The binder covers a largely nonpolar patch, built from helices and the loops between them and edged with charged side chains, on a Microcystis protein annotated as "Similarity". The sequence shown may be a single domain of that protein.

Target: MTEPLSAIVLVTLAIQEFVKSGTGDLAKRFTAEAVAKIPVLWGKIRDRLTGKSLKVNEALAKLESGDSTAIETITKNLDVILDEDSLFAEELRILG

The starting design is a 70-residue minibinder: PTAKERFIGANGFRLLRKMGDDSPNQPSAGAYAAYVRRKFKRFAAAAERLKASPEPISEADVKEFDSIIN

Folding the sequences together gives this model.
């Protein structure tokens, strides 16, 4: 598991927590400093995905309206970008 | 997802955006971490209360989450 995948895991768990229950479990799994990185990491990921396609833009909107069914589309597209955009992957690694 | 799950999720992303926007305004990384931790703690407590209640989402719930976020 690479460091970009670790940042993806952190953000994915945060997203799932927000759409399912809240943030209590994050405090048990991660340090306060790791948890504090989530808002900045999500901002970077959202900005990179915005405008990718109509399907991705729609998935972002659904996710931000609380629709957890959009998570799969987001993670699949992020996986592709991490494989194709080494500068972005390195940016996430440095932040995570 | 249930109506409460969607409400909590939507407000969670509102909170993430607000905290991300506020990152440059913090005097130090330690102050930012304290700020984020405080917001997550308040949000988690409110979300737990909302989920535990048998009552539907109310105007008071909307105002409570707005207060936590802003």
């Amino acid at each position: 598991m690479t460091e970009p995948l670790s940042a993806i895991v952190l953000v994915t768990l945060a997203i799932q927590e927000f759409v399912k229950s809240g943030t209590g479990d994050l405090a048990k799994r991660f340090t306060a400093e790791a948890v504090a990185k989530i808002p900045v990491l999500w901002g970077k990921i959202r900005d990179r995905l915005t405008g990718k396609s109509l399907k991705v833009n729609e998935a972002l909107a659904k996710l931000e309206s609380g629709d957890s069914t959009a998570i799969e589309t987001i993670t699949k597209n992020l996986d592709v970008i991490l494989d194709e955009d080494s500068l972005f992957a390195e940016e996430l690694r440095i932040l995570g | 997802p249930t109506a409460k799950e969607r409400f909590i999720g939507a407000n969670g992303f509102r909170l993430l955006r607000k905290m991300g926007d506020d990152s440059p305004n913090q005097p130090s990384a330690g102050a930012y971490a304290a700020y984020v931790r405080r917001k997550f703690k308040r949000f988690a407590a409110a979300a737990e209360r909302l989920k535990a209640s048998p009552e539907p989402i109310s105007e008071a719930d909307v105002k409570e989450f707005d207060s936590i976020i802003n």

All structures and binding outcomes here come from computational prediction, not from measurement. Each variant is compared with the parent, the best design so far.

Problem: What happens when binder Arg17, in the first helix, is mutated to Tyr?

Solution: The mutation is predicted to be tolerated, and the parent stays. Arg17 forms a salt bridge with target Glu64 but lies against the like-charged Arg46. Tyr packs on both and hydrogen-bonds to target Trp42 and Glu64, plausibly an even trade.

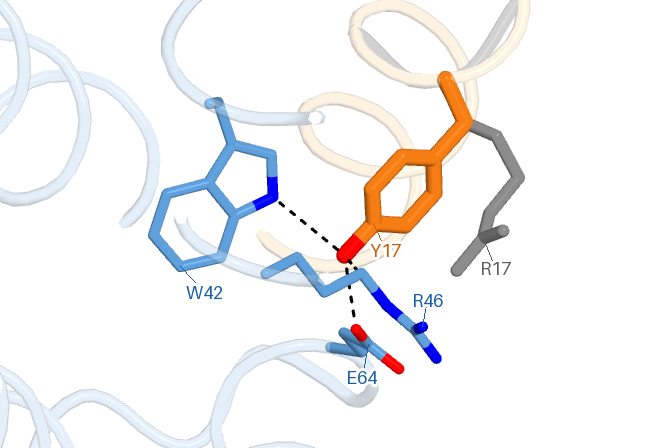
Binder Arg17 to Tyr near target Trp42, Arg46 and Glu64, with the old side chain gray, the new one orange and target residues blue. Only one of the repeated predictions is pictured each time, with dashes for its possible hydrogen bonds; some don't hold up in repeat predictions, and the text doesn't count them.

Problem: How does Arg37 to Tyr fare in the binder's second helix?

Solution: It is predicted to be neutral and is not kept. Arg37 rests on target Ala32. The ring also reaches target Ala27, and binder Val36 picks up target Val35, but the extra packing brings no evident gain.

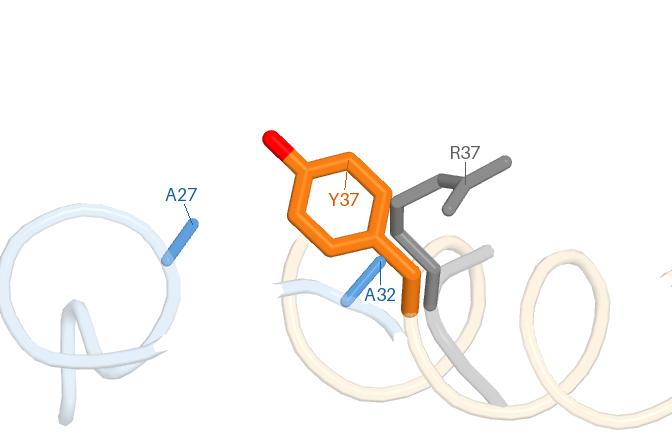
Binder Arg37 to Tyr, with target Ala27 and Ala32.

Problem: What follows from pairing Pro1 to Gln, at the binder's N-terminus, with Glu5 to Gly in its first helix?

Solution: The pair is predicted to be severely damaging and is dropped. In the parent, Pro1 only grazes target Gly66 and Ser68, and Glu5 grazes Phe18, Val19 and Lys20. The variant cannot be placed reliably on the target. Glycine can destabilize a helix, but this variant alone cannot assign blame.

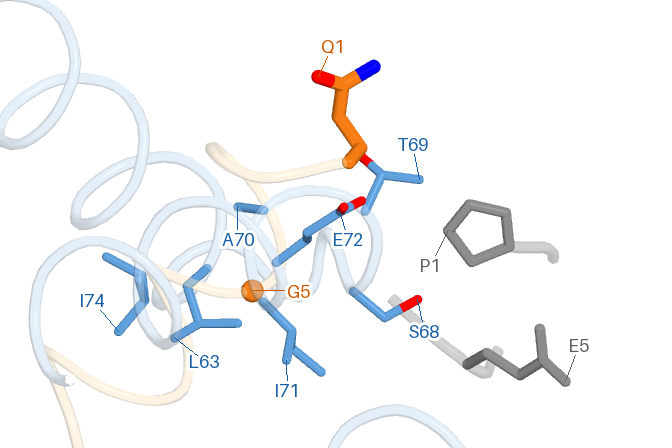
Binder Pro1 to Gln and Glu5 to Gly, overlaid on the parent's pose, with target residues including Leu63, Ser68 and Ile71.

Problem: What does Phe13 to Glu do in the binder's first helix?

Solution: Heavy damage is predicted, so Phe stays. Its ring sits among target Ile15, Val19, Trp42, Leu63 and Glu64. Glu hydrogen-bonds to Trp42, but loses the aliphatic partners and brings its charge close to Glu64. This pocket appears to need a nonpolar occupant.

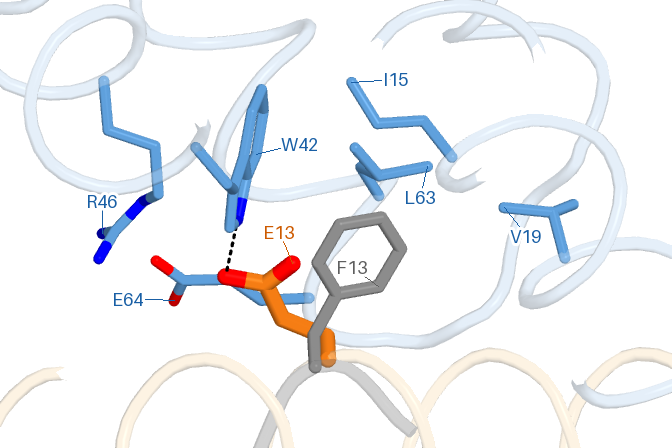
Binder Phe13 to Glu, with target Ile15, Val19, Trp42, Leu63 and Glu64.

Problem: Does it matter if binder Arg6, in the same helix, becomes Asn?

Solution: The mutation is predicted to be damaging and is discarded. Either side chain merely brushes target Ser65 and Gly66, so the contacts do not explain it. Asn's lower helix propensity is one possibility.

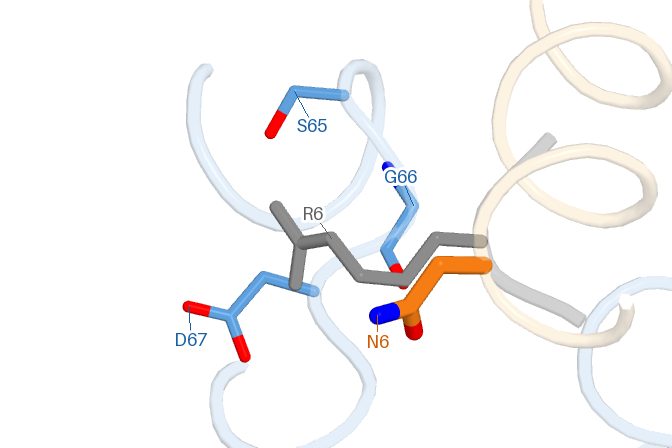
Binder Arg6 to Asn, with target Ser65, Gly66 and Asp67.

Problem: And Leu16 to Phe, farther along that binder helix?

Solution: This is predicted to be very damaging, and Leu is retained. Leu16 nestles against target Phe18, Pro39 and Trp42, whereas the variant has no dependable binding pose. The larger, rigid ring probably does not fit.

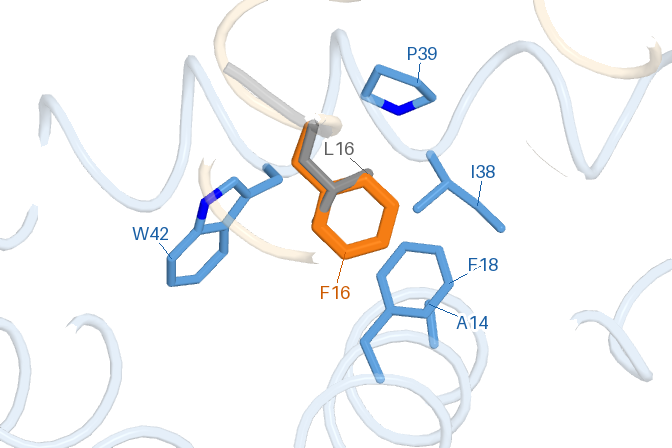
Binder Leu16 to Phe, with target Phe18, Ile38, Pro39 and Trp42.

Problem: What comes of Ala44 to Leu in the binder's second helix?

Solution: The prediction is that it is damaging, and the parent stands. Ala44 touches Thr23 in a target loop, while Leu meets Phe18 instead. A small side chain may let the helix lie closer to that loop.

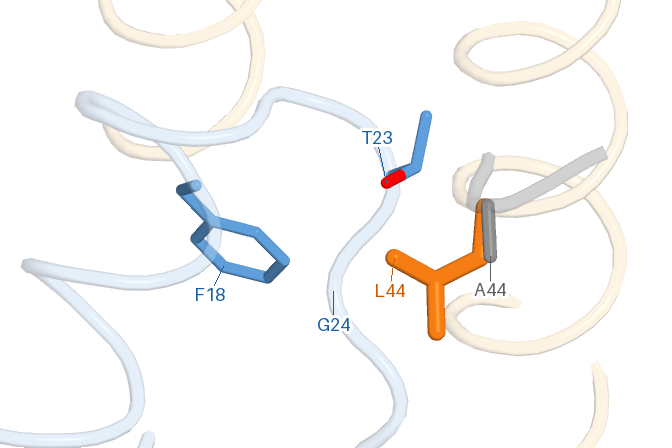
Binder Ala44 to Leu, with target Phe18, Thr23 and Gly24.

Problem: What is the effect of binder Glu5 to Lys on its own?

Solution: It is predicted to be severely damaging and is rejected. The light contacts of Glu5 hardly explain why the variant finds no reliable pose. Since target Lys20 is nearby, a negative charge may help here, and both Lys and the earlier Gly remove it.

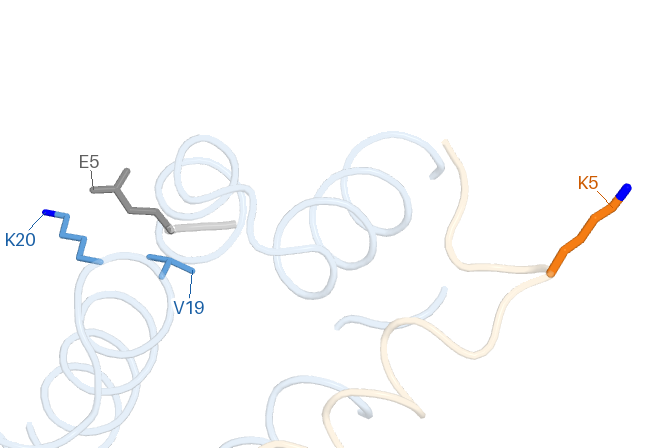
Binder Glu5 to Lys, overlaid on the parent's pose, with target Val19 and Lys20.

Problem: How do Gly12 to Val and Phe13 to Arg fare together in the binder's first helix?

Solution: They are predicted to be highly damaging, and neither is kept. Gly12 skims target Phe18 and Phe13 fills the nonpolar pocket, but the variant's placement is uncertain. Val might crowd Phe18, or Arg might bury a charge; the effects cannot be separated.

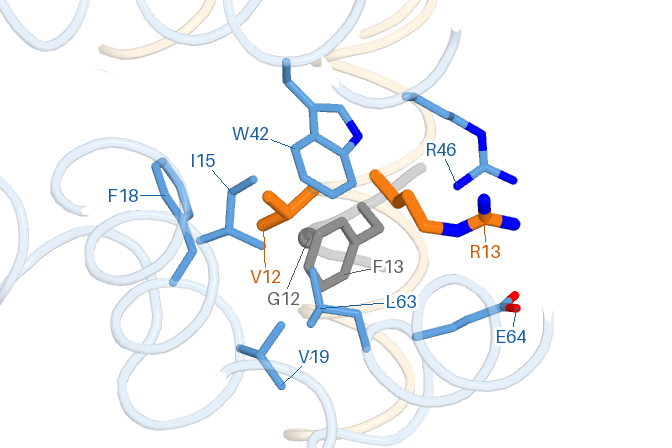
Binder Gly12 to Val and Phe13 to Arg, with target Phe18, Val19, Trp42 and Leu63.

Problem: What about Ala33 to Leu in the binder's second helix?

Solution: Leu is predicted to be damaging and is set aside. Ala33 lies just within reach of target Ala36. Leu packs on target Ala32, while binder Val36 loses target Pro39, so the added bulk may shift the helix.

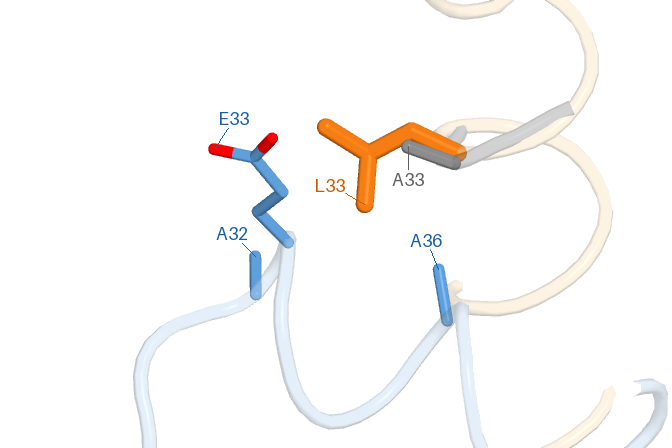
Binder Ala33 to Leu, with target Ala32, Glu33 and Ala36.

Problem: What happens if binder Val36, a turn along, becomes Ala?

Solution: It is predicted to be tolerated, leaving the parent unchanged. The smaller residue keeps target Ala36 and loses Pro39, while binder Ile8 gains target Gly22 and binder Tyr32 gains target Ala36. These may compensate, and the lost Pro39 contact alone is unlikely to explain the previous result.

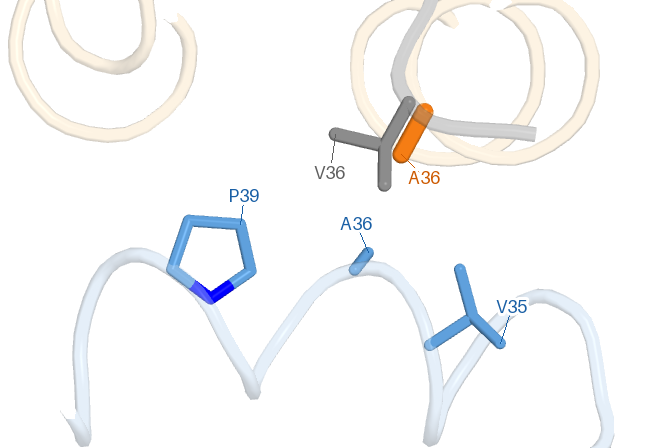
Binder Val36 to Ala, with target Val35, Ala36 and Pro39.

Problem: What does binder Pro1 to Gln do by itself?

Solution: It is predicted to be advantageous, and this variant becomes the parent. Where Pro scarcely touches the target, Gln hydrogen-bonds to the backbone of Val19, Gly66 and Ser68, and to the Ser68 side chain, also packing against that residue. Binder Ile8 gains target Gly22. A flexible amide seems well suited to exposed backbone, and Gly5 is now the likely culprit in the earlier pair.

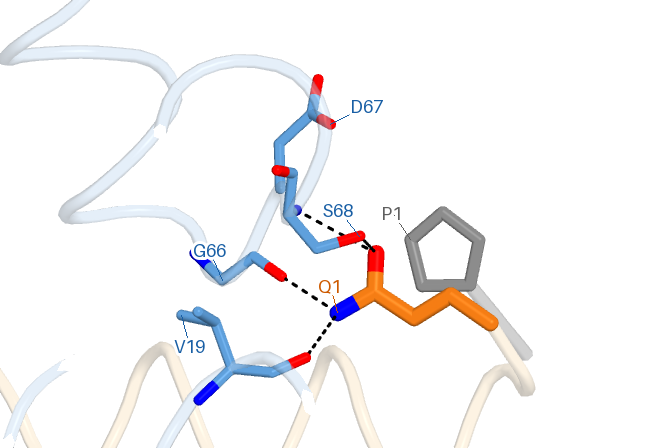
Binder Pro1 to Gln, with target Val19, Gly66 and Ser68.

Problem: How does this parent respond to Gln26 to Phe, in a binder loop, with Phe40 to Glu in the second helix?

Solution: The combination is predicted to be advantageous, and both mutations are carried forward. Binder residue 26 has no lasting target contact in either form. Phe40 packs on target Phe18, Leu26 and Val35; Glu keeps only Leu26 and hydrogen-bonds to its backbone, despite the like charge of nearby Asp25. That bond may help, but neither mutation is tested alone.

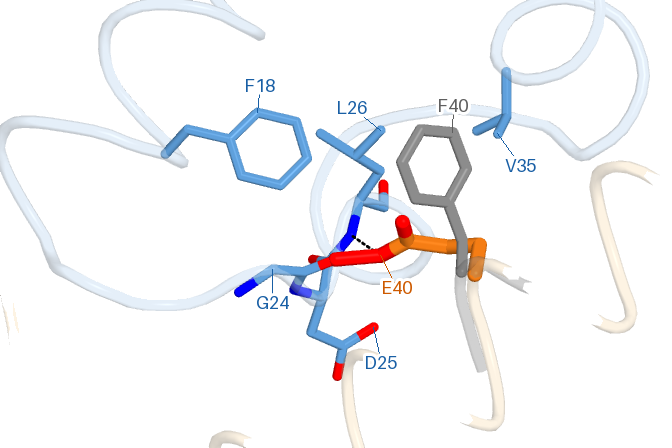
Binder Phe40 to Glu, with target Phe18, Asp25, Leu26 and Val35.

Problem: What follows when binder Phe13 becomes Met?

Solution: Met is predicted to be advantageous, giving a new parent. It keeps the ring's target partners, Ile15, Val19, Trp42, Leu63 and Glu64. Elsewhere, binder Tyr32 gains target Val40, while binder Gln1 and Glu5 stop packing on target Ser68 and Gly22, respectively. The contacts give no clear reason, but a flexible, nonpolar chain may fit the pocket more comfortably.

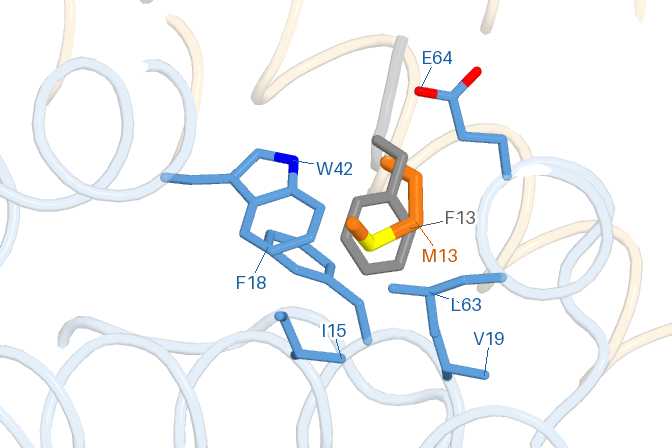
Binder Phe13 to Met, with target Ile15, Val19, Trp42, Leu63 and Glu64.

Problem: What is the result of binder Arg37 to Ile?

Solution: It is predicted to be tolerated and is not adopted. In this parent, Arg37 only brushes target Ala32. Ile packs on Ala32 and Val35, and binder Glu5 regains target Gly22. As with Tyr, more contact here seems to count for little.

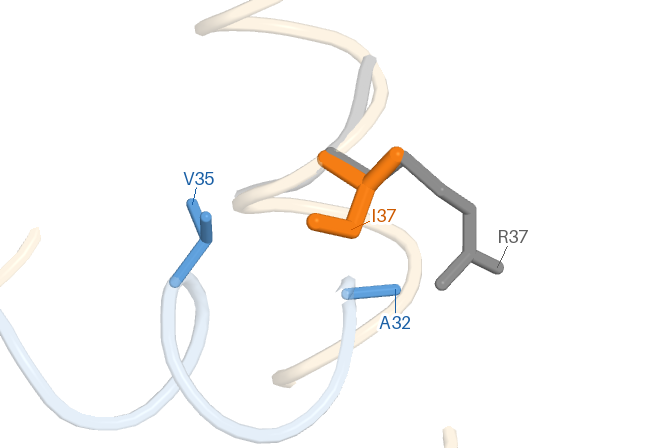
Binder Arg37 to Ile, with target Ala32 and Val35.

Problem: What happens with binder Arg17 to Trp?

Solution: Trp is predicted to be damaging, so Arg remains. The indole still lies on target Arg46, but the salt bridge to Glu64 disappears without replacement. Tyr, tolerated in the starting design, keeps a hydrogen bond there, suggesting that a polar link to Glu64 matters.

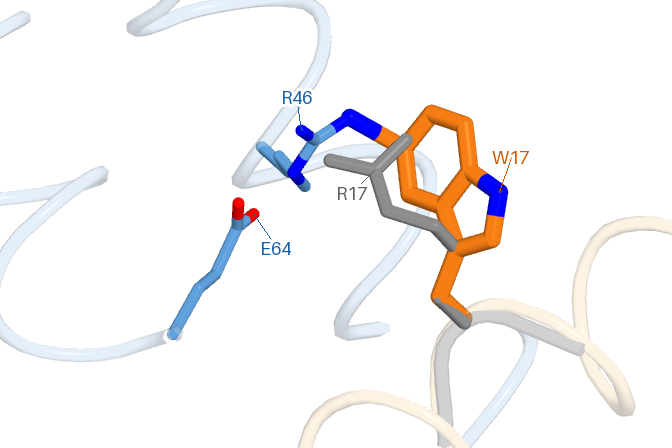
Binder Arg17 to Trp, with target Arg46 and Glu64.

The best design overall carries Pro1 to Gln, Phe13 to Met, Gln26 to Phe and Phe40 to Glu. It is predicted to bind far better than the starting design, with a confidently modelled interface.

Final design: QTAKERFIGANGMRLLRKMGDDSPNFPSAGAYAAYVRRKEKRFAAAAERLKASPEPISEADVKEFDSIIN

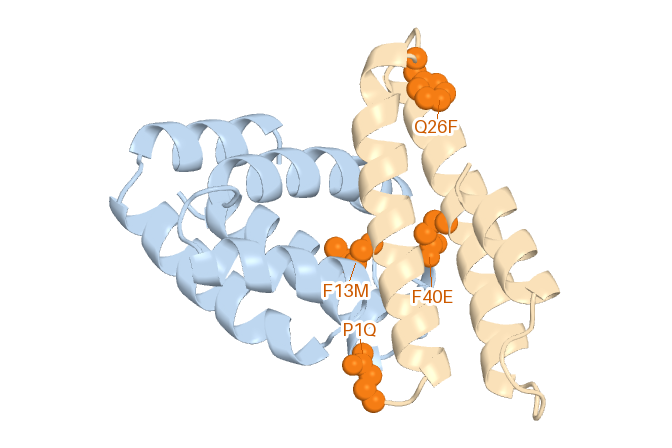
The whole final complex, with the target pale blue, the binder pale orange and the side chains that differ from the start as orange spheres.

What does this target want from a binder? The predictions favor a well-fitted nonpolar core: Met at binder position 13, in the pocket lined by target Ile15, Val19, Trp42 and Leu63, and Leu at binder position 16, against target Phe18, Pro39 and Trp42. Around it, they favor polar side chains: binder Gln1 for the exposed target backbone, and Arg or Tyr at binder position 17 for target Glu64. Binder Glu40, bonded to the backbone of target Leu26, is supported only together with binder Phe26.

On the binder, the predictions also favor keeping Glu5 and Arg6, despite their modest contacts, and small residues at positions 33 and 44. Position 36 accepts Val or Ala, and position 37 is permissive. They argue against charge at 13, Phe at 16 and Trp at 17, and against assuming that more contact means a better design.